The starting design is a nanobody that lies across a largely helical surface of a DUF4142 domain-containing protein from Paucibacter aquatile.

Target: MLLRHLAALSSLAWALSSAASESVSGVAPQAIECARAKYQRHVRAQQQWQHGLAALIVRTDGQYKDLAAEQLRQQLRNIEINQLVVEHLLNRKTAVLMLDARPTNEWPDLLDRKEQAALLASSSRYAELSAQSRAERQAAASAGRSSNSEALGALVRGFSTTSPAYQALLAELSATLAELRQPGCAWQNPRR

Starting nanobody: QVQLVESGGGSVQAGGSLRLSCAASGYTRIIKIMGWFRQAPGKEREGVAALFTSDGITYYADSVKGRFTVSLDNAKNTVYLQMNSLKPEDTALYYCAAARSQNWWVLSPELYDYWGQGTQVTVSA

Here is the predicted structure of the unmutated complex.
Amino acid sequence: MLLRHLAALSSLAWALSSAASESVSGVAPQAIECARAKYQRHVRAQQQWQHGLAALIVRTDGQYKDLAAEQLRQQLRNIEINQLVVEHLLNRKTAVLMLDARPTNEWPDLLDRKEQAALLASSSRYAELSAQSRAERQAAASAGRSSNSEALGALVRGFSTTSPAYQALLAELSATLAELRQPGCAWQNPRR
Amino acid sequence: QVQLVESGGGSVQAGGSLRLSCAASGYTRIIKIMGWFRQAPGKEREGVAALFTSDGITYYADSVKGRFTVSLDNAKNTVYLQMNSLKPEDTALYYCAAARSQNWWVLSPELYDYWGQGTQVTVSA
């Protein structure tokens, strides 16, 4: 149960395009802008969740202040990376059809290796954030800092039964993600 | 959807070795972390090892460092756990798991979205 809600945090984005003069088979120009707006809501919900969780950890046990701050920074960076991925995909008209068929947390996963190489070449911000993530993972693995995860994991596991604040945070995220799961951006034209 | 199937479990005497495999199928490009977990009777499920699929960086629980090695064969979408110098306390049901998001809690089961059914490892004294 808890893992499903945390799992919903993994990735996505969409928008409506303005000009209606060109419609690829079954995709209205407004579908791109709708998808973009939907993913912007997804990003905000994920950021709010991450900030709320970090604050709750620190409020509950201040010894984790630095580790919670490090986790928050890493997660906010991952959210930005995913946002850059989805913006890149939305610039590919055919990707809108594939994205709309999926939950928002799966949208960045459409980036294949060829498109990833294109994004690395075209976006210095994506390249920078990706390099920071790699360096940080390597440093943590070398130092063994991931081993603190057992104690912090145990604290967070306890929140599901001991923390009304955690339950409220999770309910808020779940409600937003449930709204975003509903399709409707790519297909606004019922066939008859 | 991602499906995970473990294999390679069995019985071995203390000091022996086993190699577990976990074949991933379905929409596997969503997987950012592959992990191995274990659960002994009456105990909570615990993280053993994890690997980031993007760069191969690995993490290990202190109890298995130097004895266990996790690796990935990208061509086969298969993660392995080489278990050497096995001890009776390594006896457990071993699970393969996959996560679509990244977190410093890579050995915490809460991060993982997909789970295999488990393979039994039994180490005799």

Residues are numbered sequentially along each chain, not by an antibody scheme. The nanobody's CDR1 meets target D109, its CDR2 gathers around target R137, and its CDR3 spreads from target Q71 to V156 and R157. All structures and changes in binding here come from computation, not experiment. Every swap is in the nanobody, and each step is compared with the running best.

Q: What does I30M+S54Y do, given that I30 rests on target D109 and S54 hydrogen-bonds to target R137?

A: The variant is expected to be a weaker binder, and it cannot be placed reliably. Tyrosine may be too bulky for serine's spot, though either swap could be responsible.

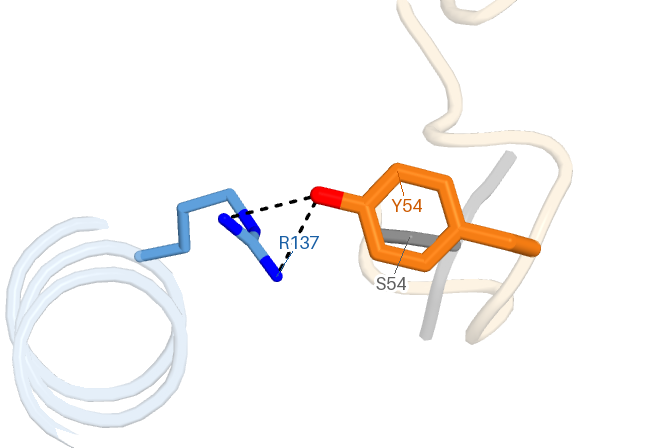
S54Y beside target R137, with the old side chain gray, the new one orange and target residues blue. Here and below, any dashes link polar atoms that lie close in one sampled model; the description keeps to bonds found in a majority of the models.

Q: F52 lies against target R137, and I57 against target R137 and Q138. How does F52L+I57T fare?

A: A far weaker binder is expected, with no trustworthy pose. Both swaps shrink the nonpolar surface that probably cradles the arginine.

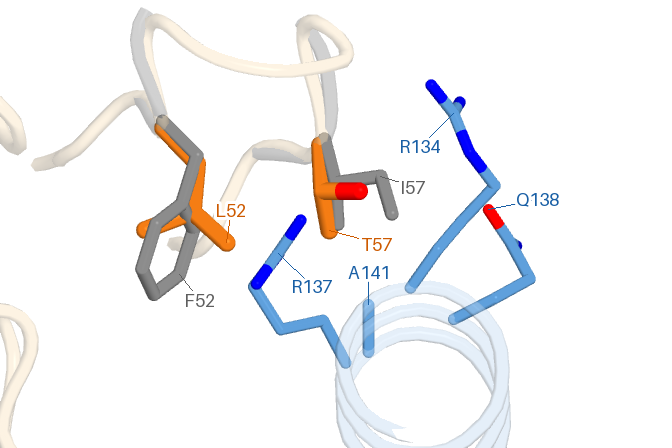
F52L+I57T laid onto the earlier pose, near target R134, R137, Q138 and A141.

Q: What about I30S+W104M+E110S? I30 contacts target D109, W104 covers target A68 and Q71, and E110 forms a salt bridge with target R157.

A: This is expected to be a stronger binder and becomes the running best. S30 only grazes D109, S110 touches R157 without the bridge, M104 meets target E70 and Q74, and nanobody W105 gains Q71. Flexible methionine may fit this helix better, but the swaps share the credit.

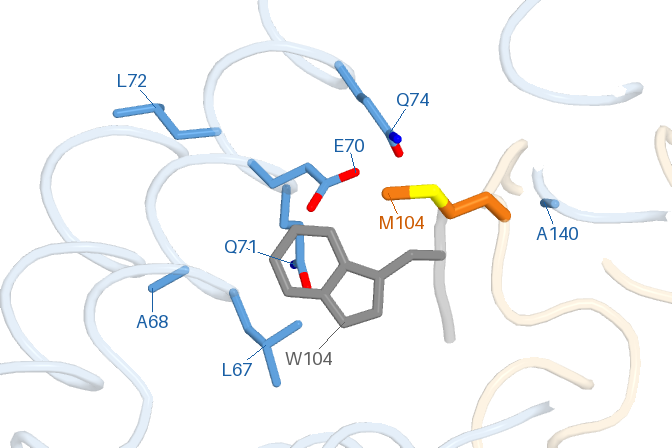
W104M along the target helix bearing E70, Q71 and Q74.

Q: Q102 now hydrogen-bonds to target R137 and, through its backbone, Q75, while P109 skims target R157. What follows from Q102N+P109Q?

A: Predicted binding strengthens, and both swaps are kept. The backbone of N102 bonds to target Q75 and N78, and that of Q109 to target E150. Replacing proline frees a backbone NH, which may help.

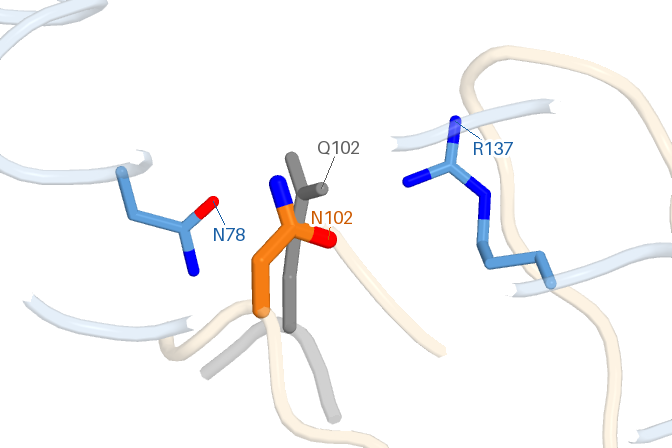
Q102N with target N78 and R137.

Q: Y27 bonds to target R102 and lies over E106 and D109; R29 and S30 brush D109. Where does Y27E+R29H+S30K lead?

A: To an expected weaker binder, in a shifted pose. E27 has no lasting contact, H29 skims D109, and K30 pairs with E106 but approaches the like-charged R102. Losing the ring and adding repulsion may both cost.

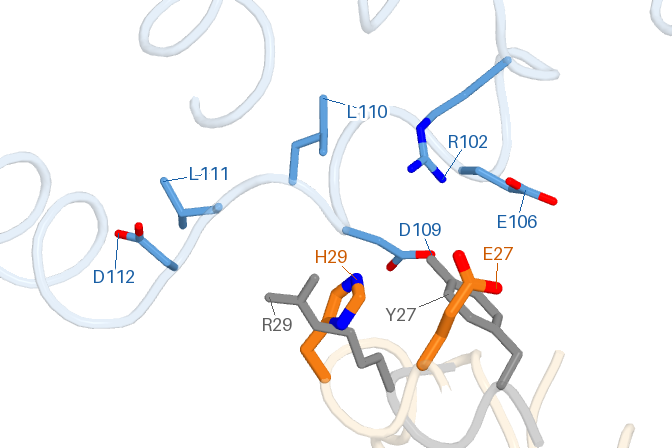
Y27E+R29H near target R102, E106 and D109.

Q: How does R100K+S108N compare, with R100 lightly touching target N105 and S108 resting on target S149?

A: It is expected to bind more weakly. K100 makes no stable contact. N108 bonds to target R157, but nanobody W105 loses S149 and S110 loses target G153, suggesting a less snug loop.

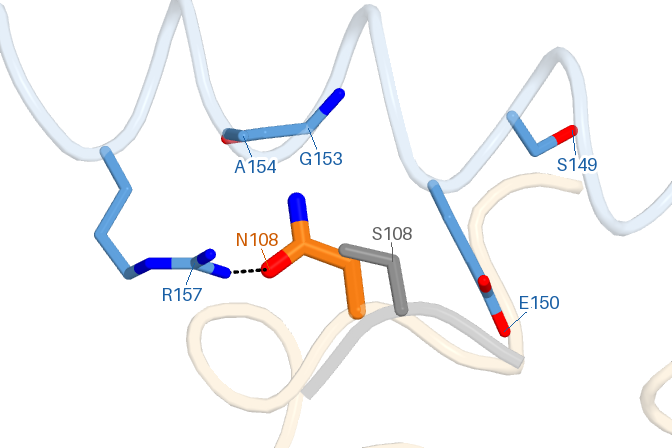
S108N among target S149, E150, G153 and R157.

Q: Y59 bonds to the backbone of target R137 and covers A140 and A141, while N103 grazes target Q71 and Q75. What comes of Y59S+N103I?

A: The prediction is a weaker binder. S59 reaches only A141, I103 brushes target Q74, and nanobody N102 loses its backbone bond to Q75. Serine is probably too short to do tyrosine's work.

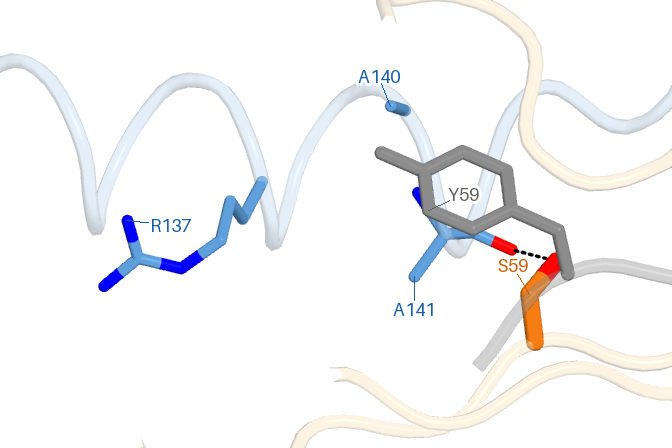
Y59S beside target R137, A140 and A141.

Q: And Y27F+T58A, where Y27 has its bond to target R102 and T58 just reaches target A141?

A: A stronger binder is expected, so this becomes the running best. F27 only skims R102, and A58 still brushes A141. The contacts do not explain the gain.

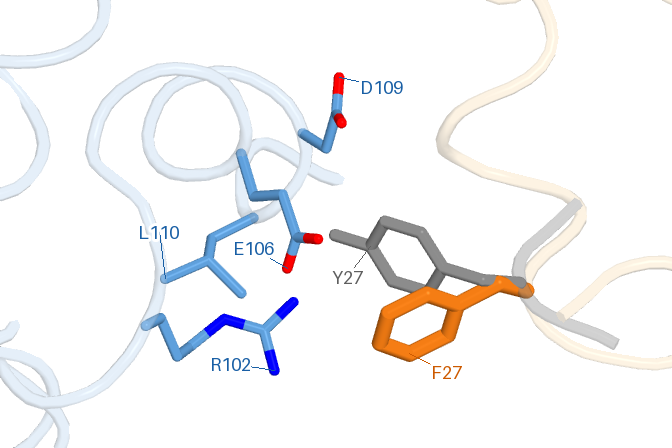
Y27F near target R102, E106 and D109.

Q: S30 grazes target D109 and S110 leans on target R157. What happens with S30N+S110Q?

A: The design is expected to be a weaker binder. N30 sits more firmly on D109 and Q110 keeps R157, so the contacts offer no clear cause.

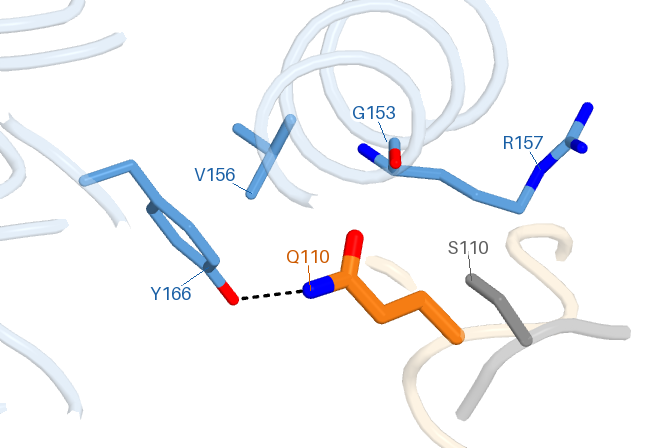
S110Q near target V156 and R157.

Q: What is the effect of W105Y+S108R? W105 nestles among target Q71, S149, L152 and V156, and S108 brushes target E150.

A: Expected binding weakens. Y105 touches target L67 and Q71 but leaves L152 and V156, while R108 lies on target G153. The smaller ring may not span that hydrophobic patch.

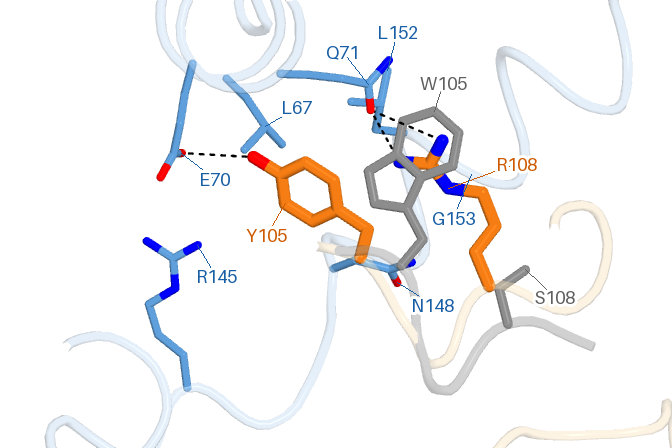
W105Y+S108R amid target L67, Q71, L152 and G153.

Q: K32 and D55 form salt bridges with target D109 and R137 respectively, and S110 touches target R157. How does K32R+D55F+S110G do?

A: It is expected to be a far weaker binder, and its pose is uncertain. Removing the charge that pairs with R137 is a plausible cause, though not an isolated one.

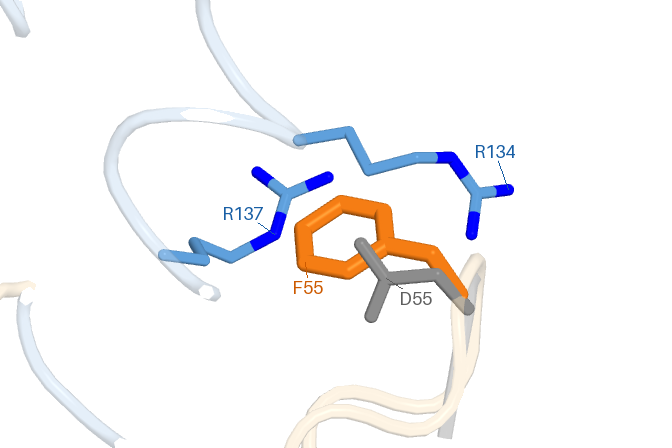
D55F laid onto the earlier pose, beside target R134 and R137.

Q: With F27 skimming target R102 and S110 against target R157, what does F27Y+S110E bring?

A: Predicted binding is about the same, and the running best stays. Y27 rests on R102 and E110 restores the salt bridge, whose benefit may be offset by the cost of shedding water.

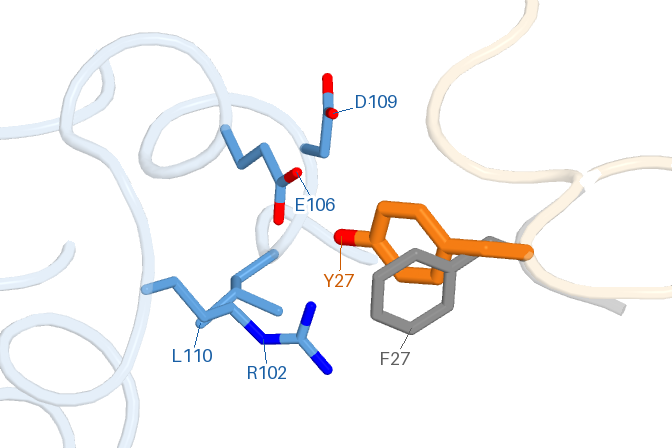
F27Y near target R102, E106 and D109.

Q: What of N102Q+S110E, where the backbone of N102 bonds to target Q75 and N78, and S110 meets target R157?

A: This is expected to be a comparable binder and is not kept. Q102 retains both bonds, E110 bridges to R157, and nanobody R100 pairs with target D109. Either amide seems to serve, perhaps because the backbone does the bonding.

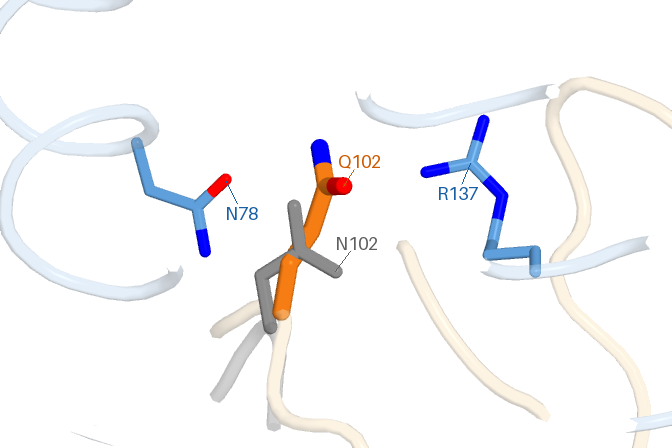
N102Q with target N78 and R137.

Q: I57 lies along target R137 and Q138, and S110 along target R157. How does I57E+S110N turn out?

A: A far weaker binder is expected, and the pose moves. E57 pairs with target R134 and N110 bonds to target E150, but nanobody D55 and Y59 lose their bonds to R137. The new polar contacts apparently cannot replace that cluster.

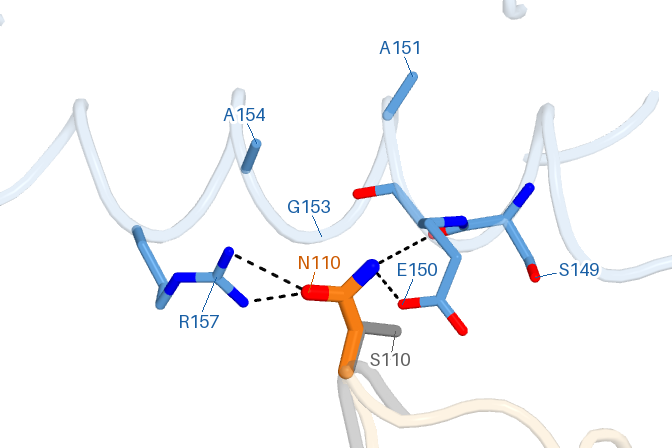
S110N near target E150 and R157, with the old binder laid onto the new pose.

Q: S110 touches target R157, while L111 has no regular partner. What does S110I+L111Q change?

A: The result is expected to be a stronger binder and takes over as the running best. I110 covers target V156 as well as R157, and Q111 stays unengaged. Isoleucine plausibly suits the valine and the arginine's nonpolar stem, although Q111 could contribute indirectly.

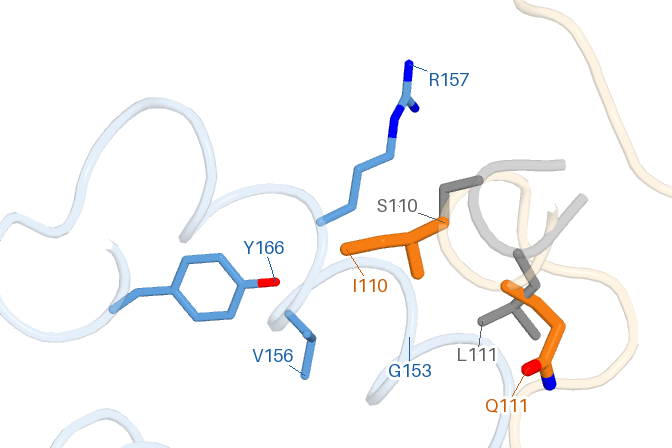
S110I+L111Q near target V156 and R157.

Q: A58 brushes target A141, and M104 now fits among target L67, E70, Q71 and S149. What about A58M+M104A?

A: This is expected to be a far weaker binder, with a displaced pose. M58 still only skims A141, while A104 has just a backbone bond to target Q74. Alanine probably leaves methionine's space unfilled.

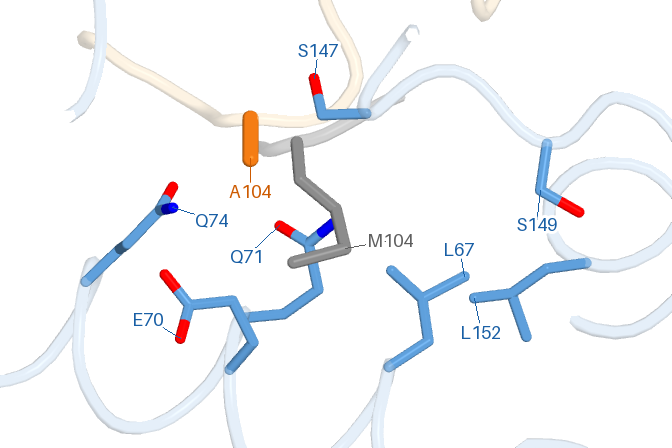
M104A among target L67, E70, Q71, Q74 and S149.

Q: R29 rests on target D112, and Y59 bonds to the backbone of target R137 while covering A140, A141 and R145. How does R29K+Y59L fare?

A: A weaker binder is expected. K29 grazes target D109, and L59 keeps only A140. Like serine, leucine lacks the ring and far-reaching hydroxyl that seem useful here.

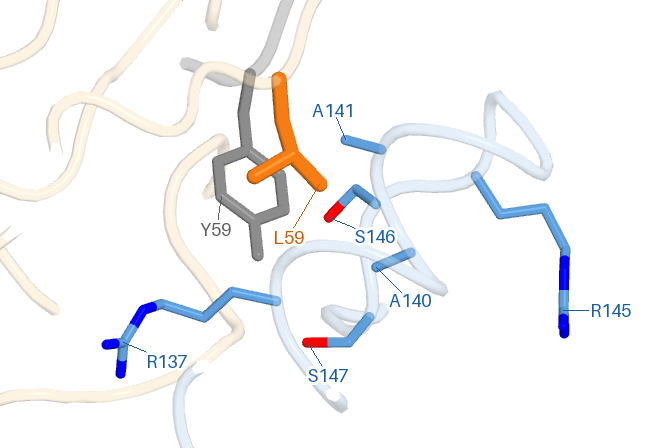
Y59L beside target R137, A140, A141 and R145.

The best design overall comes from the S110I+L111Q step. It carries Y27F+I30S+T58A+Q102N+W104M+P109Q+E110I+L111Q, has a confidently modelled interface, and is expected to be a far stronger binder than the start.

Final nanobody: QVQLVESGGGSVQAGGSLRLSCAASGFTRSIKIMGWFRQAPGKEREGVAALFTSDGIAYYADSVKGRFTVSLDNAKNTVYLQMNSLKPEDTALYYCAAARSNNMWVLSQIQYDYWGQGTQVTVSA

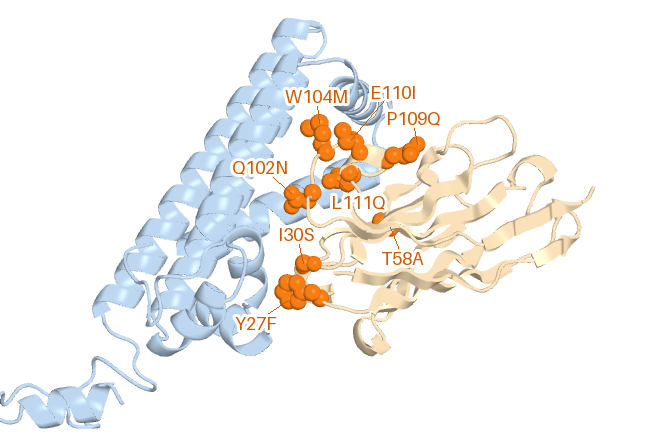
The final complex, with the target pale blue, the binder pale orange and side chains that differ from the start as orange spheres.

The predictions favor a binder that surrounds target R137 with an aromatic at 52, an acid at 55, a branched hydrophobe at 57 and tyrosine at 59. In CDR3 they favor methionine at 104 against target L67, E70 and Q71, tryptophan at 105 over target L152 and V156, and isoleucine at 110 on target V156 and R157. An amide suits 102, near target Q75 and N78, and the backbone from 106 to 108 bonds to target E150. CDR1 does well with a ring at 27 near target R102, and lysine at 32 paired with target D109.

Since the swaps came in groups, these preferences are inferences. The predictions discourage shrinking 52, 59, 104 or 105, enlarging 108, removing the acid at 55, and giving up nonpolar contact at 57 for an extra salt bridge.